Target, a response regulator transcription factor from Agromyces (possibly a single domain of it): MRLLLQPQPQPQTERTEFDWIDARVPDLAALSVGETTVLRALATGSSNTAIATALCVSERTVESHVRSIFVKLGLLQCADENRRVIAAVVWTRSAA

Starting binder, an antibody Fv: VH: QITLKESGPTLVKPTQTLTLTCTVSGFSLTSYTVHWIRQPPGKALEWLGVINVRDSRDYNAAFMSRLTITKDNSKNQVVLTMNNMDPVDTATYYCARTKHLFTRFEYWGQGTLVTVSS VL: DIQMTQSPSSLSASVGDRVTITCKASQDVSKYLAWYQQKPGKAPKLLIYDASTRHTGVPDRFSGSGYGTDFTFTISSLQPEDIATYFCQQLLYIPATFGQGTKLEIK

In silico complex, binder last:
Amino acid sequence: MRLLLQPQPQPQTERTEFDWIDARVPDLAALSVGETTVLRALATGSSNTAIATALCVSERTVESHVRSIFVKLGLLQCADENRRVIAAVVWTRSAA
Amino acid sequence: QITLKESGPTLVKPTQTLTLTCTVSGFSLTSYTVHWIRQPPGKALEWLGVINVRDSRDYNAAFMSRLTITKDNSKNQVVLTMNNMDPVDTATYYCARTKHLFTRFEYWGQGTLVTVSS
Amino acid sequence: DIQMTQSPSSLSASVGDRVTITCKASQDVSKYLAWYQQKPGKAPKLLIYDASTRHTGVPDRFSGSGYGTDFTFTISSLQPEDIATYFCQQLLYIPATFGQGTKLEIK
């Protein structure tokens, strides 16, 4: 999974995109088990097709979960291509 | 200190419903996810299901038709209900905690052996 | 379901030996692989998570490696107290399937 192409973080000395991302970590509690499974899988770099296959669900079901994840993490204001990366980073930072 | 403890009947007859209670201490069920796992004697562990902090549930498809997990946050209890028990369901049943779904299973109950026989 | 296949199913070794156990997943599970030690009558004890990270308090003779489908667990110098059954577990997809276990004995 590729992270955002931003300058190296300076978390103690500035309000950055990483501070905003870390503020999303408590929002993970709002995810269902299904949404959490999908988020963890997309954070590995898996495509929606691969996730659908592994979970034995339709791609439409995976797409619905992904959209719900973006809503619950407050990512609808981000560009579409950035949303997936940001969600993956939120998960990765929560799991550290 | 963080503890989980399984309680319930140790002997169940075929066709009966099993109800097990996981009582937790040292953490809140509003902050942590709880799983049920079982181990038939001499066999591999089998993951049964999970309930998260918002009562979202999922189950192993092999058990889904007869398995229900519920919880009561105020009583610190997570309850497993399994219908139509069969001798093959004889196993030690564990509850275990994770922070999120599958982050790591670092806290387990001691387990309770349930024997299914006439 | 993702199948987790361990090898060998049992193993006999001497104190001080290097012990290696492998685990193969039927699908890519990324780094989401854990290793457990289980002694008779006890719950599993977490040793390694995320394929290679030692859990707190676990001696450094225990290590793990791998990514994707092929994973290895190593005890660098076997101790008498390491007699147990060892299990892998994938933690990416539901159900979080376990390997069948490797029973480790001292010669």

The site was a mostly helical surface running from L28 to C56, joined by W91 and S94. At the start, CDR-H2 lay against L31, S32 and V33, while CDR-H3 reached V33, T36, T37, R40 and W91. The light chain also met R40 and covered A41, T44, A54 and L55.

Antibody residues carry H: or L: for the heavy or light chain and are numbered sequentially along each; target residues have no prefix. All structures and changes in binding came from computation, not experiment. Each round mutated the incumbent, the best design so far.

Round 1 introduced H:L101W/L:L92D, and predicted affinity fell sharply. H:L101 in CDR-H3 had rested against V33, T36 and T37, and L:L92 in CDR-L3 against A41 and T44, with both backbones hydrogen-bonded to R40. The variant could not be placed reliably on the target. Tryptophan may have been too bulky, or aspartate too costly to bury, but the pairing left the cause open.

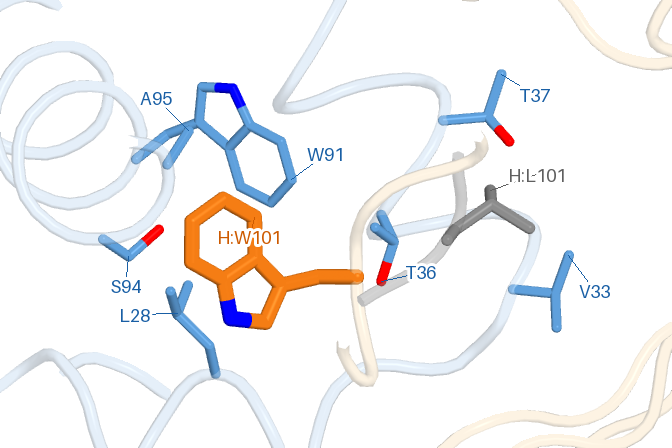
H:L101W overlaid on the earlier pose near V33, T36, T37 and W91, with the old side chain gray, the new one orange and target residues blue. Dashes in these pictures mark polar contacts in a single prediction; the text follows the consensus of the predictions, so the two can differ.

Round 2 tried H:R54D/L:I94L, and computed binding stayed about level. H:R54 in CDR-H2 had only grazed A29 and A30, whereas the aspartate formed a salt bridge with K72. In CDR-L3, leucine sat more firmly against V33 and T37 than isoleucine had. Nearby, H:N52 moved its hydrogen bond from the backbone of L31 to that of V33, and H:S56 lost its packing against S32. Gains and losses may have cancelled, and the starting design remained the incumbent.

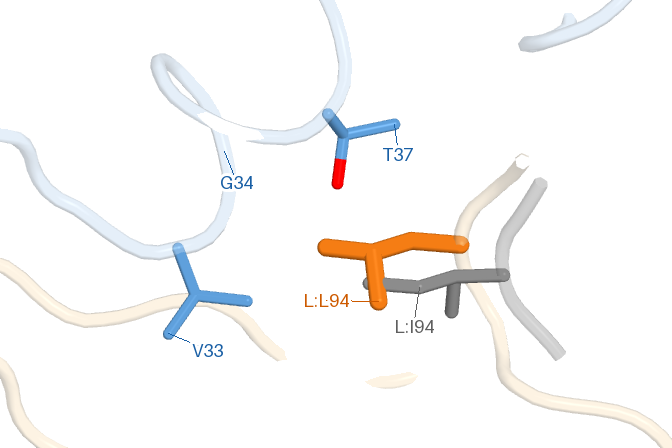
L:I94L beside V33, G34 and T37.

In round 3, H:S56N/H:D58L was predicted to weaken binding greatly. Both CDR-H2 residues had engaged V33: H:D58 leaned against it, and H:S56 hydrogen-bonded to its backbone while touching S32. No dependable model of the new complex emerged. A small serine can approach a backbone closely, and asparagine may not have fitted, though the leucine could also have been responsible.

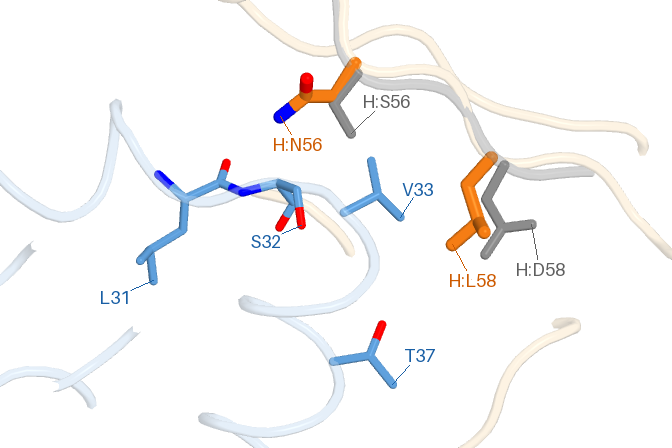
H:S56N/H:D58L laid onto the earlier pose, with L31, S32, V33 and T37.

Round 4 paired H:D58F/H:L101I, and computed binding went far down. The original residues had both touched V33, but where their replacements would sit was uncertain. Phenylalanine put a large ring in place of a short acid, and isoleucine branches closer to the backbone than leucine does. Either shape might have spoiled the fit, however well a nonpolar side chain suits a valine in principle.

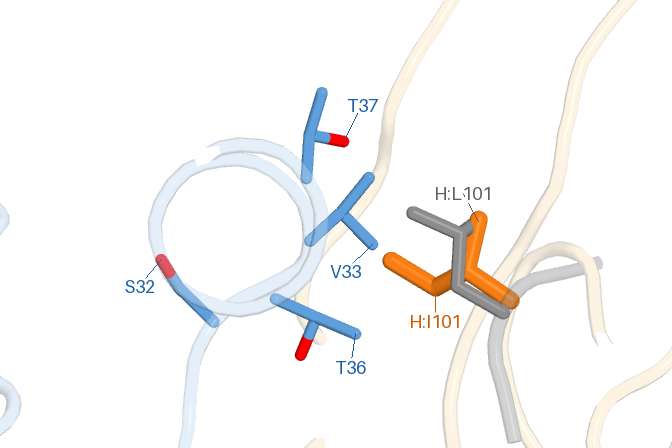
H:L101I on the earlier pose, near S32, V33, T36 and T37.

With H:R104I/L:L91H in round 5, predicted affinity rose, and the variant became the incumbent. The mutated residues' own contacts did not explain this. H:R104 had brushed A95 and A96, and the isoleucine made no lasting contact; L:L91 had a backbone hydrogen bond to R40, which the histidine only skimmed. The gain may instead have come from a shift in CDR-H3. H:L101 left V33 and T36 for L28 and W91, and H:F102 settled against W91 as H:H100 withdrew from it.

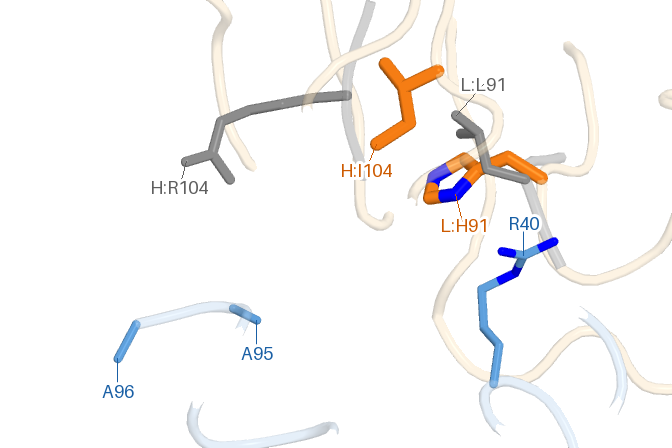
H:R104I/L:L91H with R40, A95 and A96.

Round 6 brought H:D58I/H:F102Y, and predicted affinity fell far below the incumbent's. H:D58 had lain against V33, and H:F102 against W91 and A95; the variant had no trustworthy placement. Tyrosine's added hydroxyl might have lacked room or a partner, or the branched isoleucine might have disturbed CDR-H2.

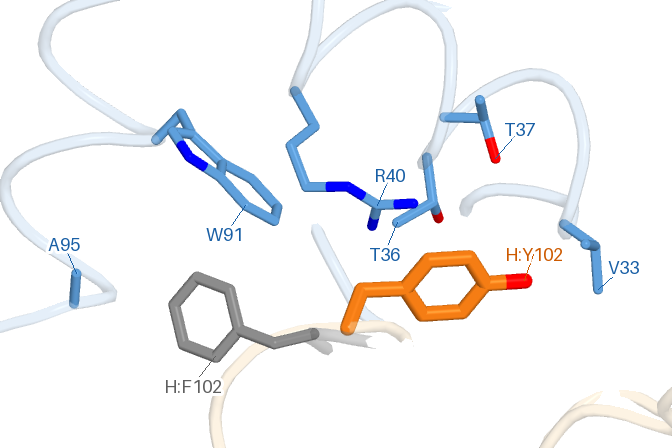
H:F102Y superimposed on the earlier pose, with T36, T37, R40, W91 and A95.

The mutations of round 7, H:S56N/L:I94F, were predicted to weaken binding severely. H:S56 had held its contacts with S32 and the V33 backbone, and L:I94 had touched T37. The new contacts could not be established. This second loss with H:S56N added to the suspicion that asparagine fitted poorly, although phenylalanine could have crowded T37.

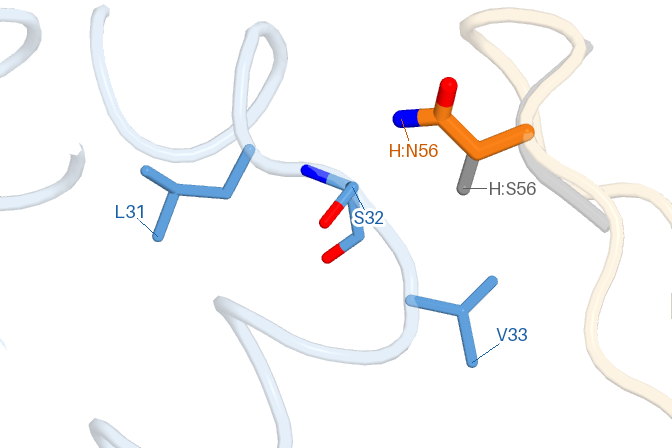
H:S56N on the earlier pose beside L31, S32 and V33.

Round 8 tested H:S56K/H:L101V, and computed binding went down steeply. With no clear bound arrangement, only the old contacts offered clues. Lysine put a long, charged chain where serine had nestled against S32 and V33. Valine, shorter than leucine, may have been unable to span L28 and W91.

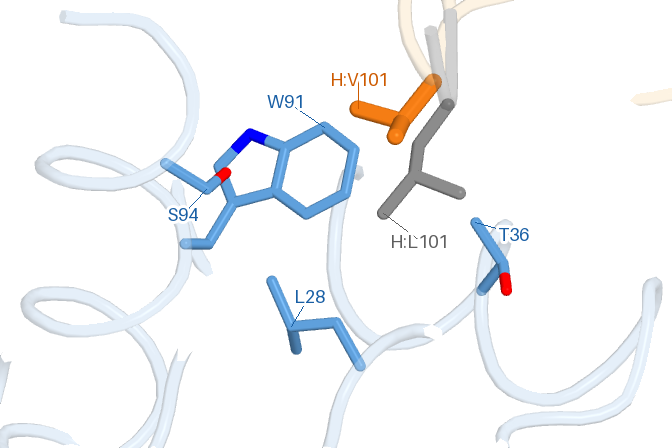
H:L101V overlaid on the earlier pose, with L28, T36, W91 and S94.

In round 9, H:R57H/L:Y32D produced a large fall in predicted affinity. H:R57 in CDR-H2 had scarcely reached V33, whereas L:Y32 in CDR-L1 had rested against T44. The variant's position was unresolved. Trading an aromatic surface for a short acid seemed the likelier cause, but neither mutation was tried alone.

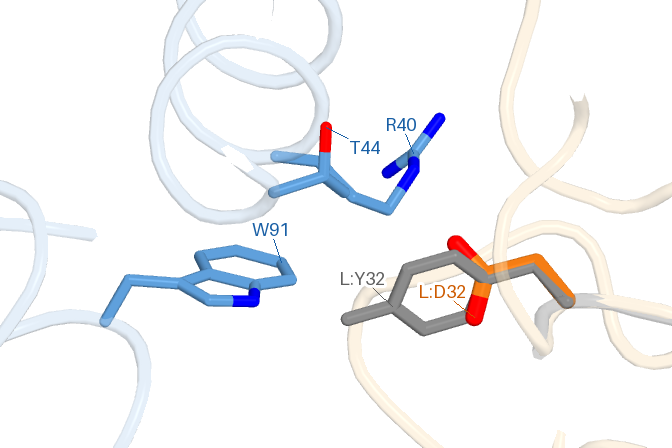
L:Y32D set on the earlier pose near R40, T44 and W91.

Round 10 made H:I104F/H:E106D, and computed binding went up, so both were carried forward. Neither CDR-H3 position held a steady contact with the target before or after. Elsewhere, H:V53 and H:H100 came to lie against A29, and H:R54 formed a salt bridge with D27. Residues near the base of a loop can influence how it and its neighbours are presented, so an indirect effect was plausible.

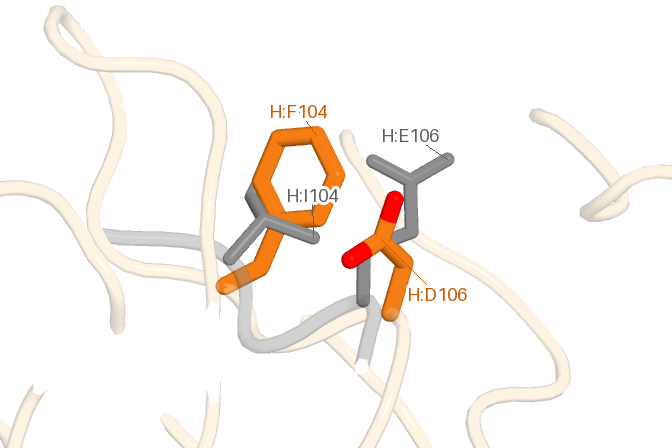
H:I104F/H:E106D, with no target residue close enough to be drawn.

After H:S56A/H:D58E in round 11, predicted affinity fell a long way. In the incumbent, H:S56 had touched S32 and H:D58 had touched V33; the variant yielded no convincing complex. These were modest changes, removing a hydroxyl and lengthening an acid by one carbon. The size of the loss suggested that this part of CDR-H2 depended on precise geometry.

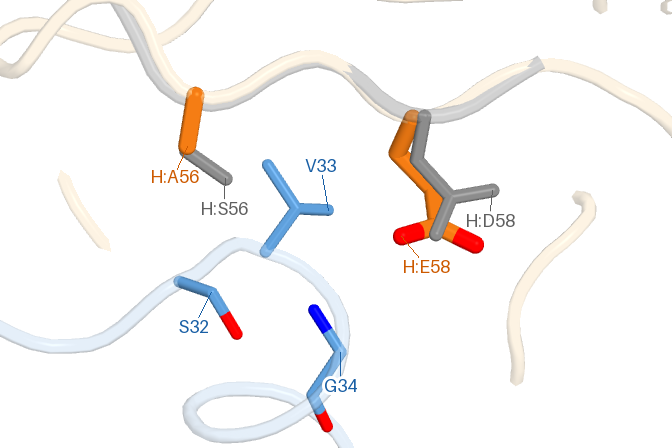
H:S56A/H:D58E laid over the earlier pose, with S32, V33 and G34.

Round 12 combined H:F102Q/L:I94T, which was predicted to weaken binding drastically. H:F102 had met W91 and A95, and L:I94 had met V33 and T37. Both replacements were more polar, and their contacts could not be modelled with confidence. Lost nonpolar packing at either position was a possible explanation.

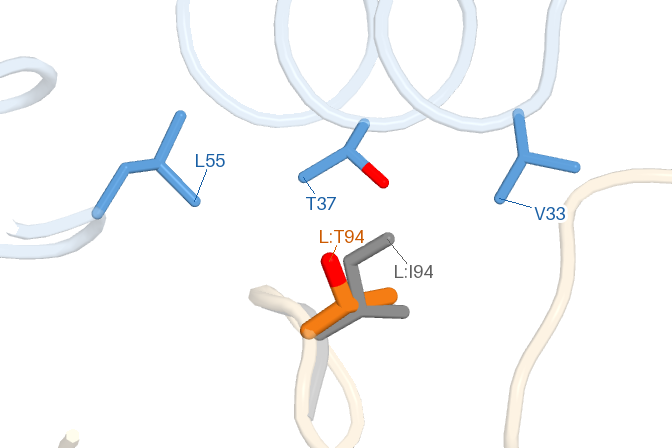
L:I94T on the earlier pose, with V33, T37 and L55.

Round 13 combined H:F102N/L:H91A, which was predicted to strengthen binding and gave a new incumbent. The phenylalanine's contacts with W91 and A95 disappeared, as did a backbone hydrogen bond to R40 that L:H91 had shown in the previous incumbent. Both new residues merely brushed R40, so the contacts did not account for the gain; perhaps smaller side chains eased crowding around that arginine. The ring at H:102 was dispensable in this setting, which shifted suspicion for round 12 toward L:I94T, although glutamine and asparagine need not behave alike.

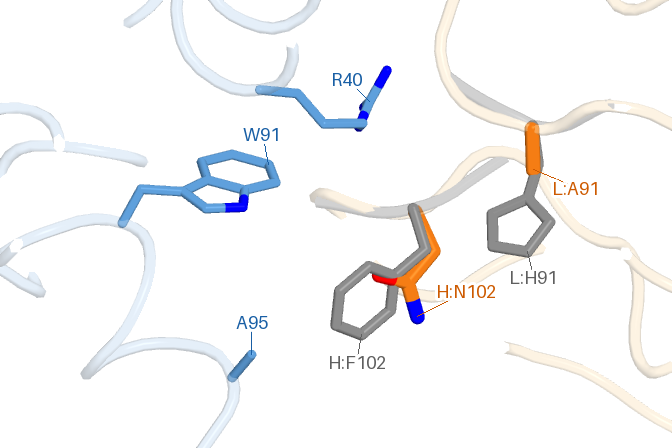
H:F102N/L:H91A with R40, W91 and A95.

In round 14, H:L101S/L:L92Y sent computed binding sharply down. H:L101 had bridged L28 and W91, L:L92 had fitted against R40, A41 and T44, and both backbones had hydrogen-bonded to R40. No reliable binding mode was found for the variant. Serine would offer little nonpolar surface, while tyrosine might have been too large to sit against the helix.

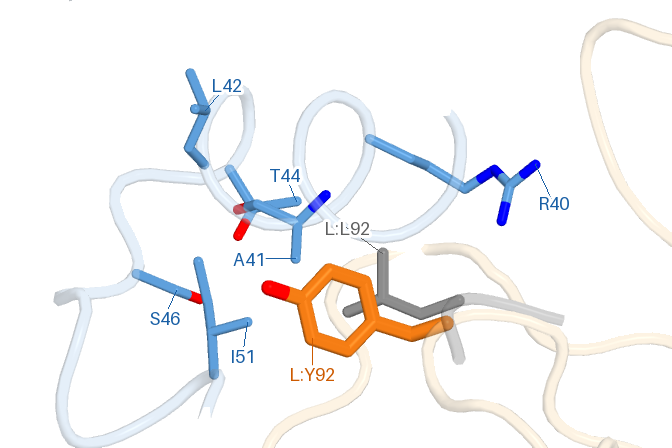
L:L92Y superimposed on the earlier pose near R40, A41, T44 and I51.

Round 15 tried H:R54V/H:L101R, and predicted affinity fell heavily, leaving the incumbent in place. H:R54 had made only glancing contact with A29 and A30, while H:L101 had sat against L28 and W91. The new arrangement was uncertain, but arginine at H:101 would bring a positive charge into a nonpolar patch near R40, a plausible source of the loss.

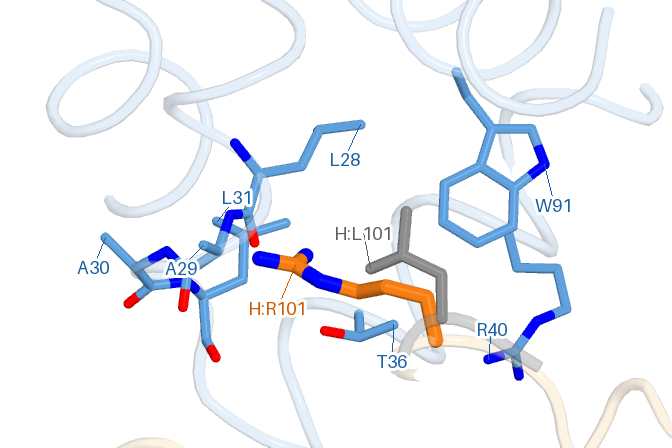
H:L101R overlaid on the earlier pose, with L28, T36, R40 and W91.

The best design overall was the one from round 13: VH: QITLKESGPTLVKPTQTLTLTCTVSGFSLTSYTVHWIRQPPGKALEWLGVINVRDSRDYNAAFMSRLTITKDNSKNQVVLTMNNMDPVDTATYYCARTKHLNTFFDYWGQGTLVTVSS VL: DIQMTQSPSSLSASVGDRVTITCKASQDVSKYLAWYQQKPGKAPKLLIYDASTRHTGVPDRFSGSGYGTDFTFTISSLQPEDIATYFCQQALYIPATFGQGTKLEIK

It differed from the start by H:F102N/H:R104F/H:E106D/L:L91A. Its predicted affinity was far higher, and its interface was modelled with confidence.

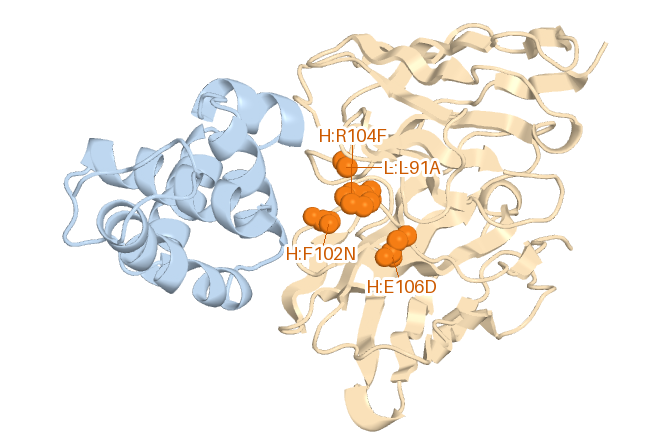
The whole final complex, with the target pale blue, the binder pale orange and the side chains that differ from the start as orange spheres.

The predictions favored a binder with leucine at H:101 against L28 and W91, and leucine at L:92 against R40, A41 and T44. Both backbones hydrogen-bonded to R40, as did H:T103. Tyrosines extended the final interface: L:Y32 lay against R40 and T44 and hydrogen-bonded to W91, while L:Y93, which was never varied, covered A41, I51, A54 and L55. Around L31, S32 and V33, the models favored keeping the short polar side chains of H:S56 and H:D58, alongside the untested H:N52.

Every predicted gain came from paired mutations beside these anchors: smaller residues at H:102 and L:91, a nonpolar residue at H:104 with histidine at L:91, or phenylalanine at H:104 with a shorter acid at H:106. The predictions argued against changing the size, branching or charge of either leucine, replacing H:S56 or H:D58 even conservatively, putting an acid at L:32, or making L:94 aromatic or polar. Because all mutations came in pairs, these warnings were best supported at H:101, H:56 and H:58, where several different replacements each accompanied a large loss in computed binding.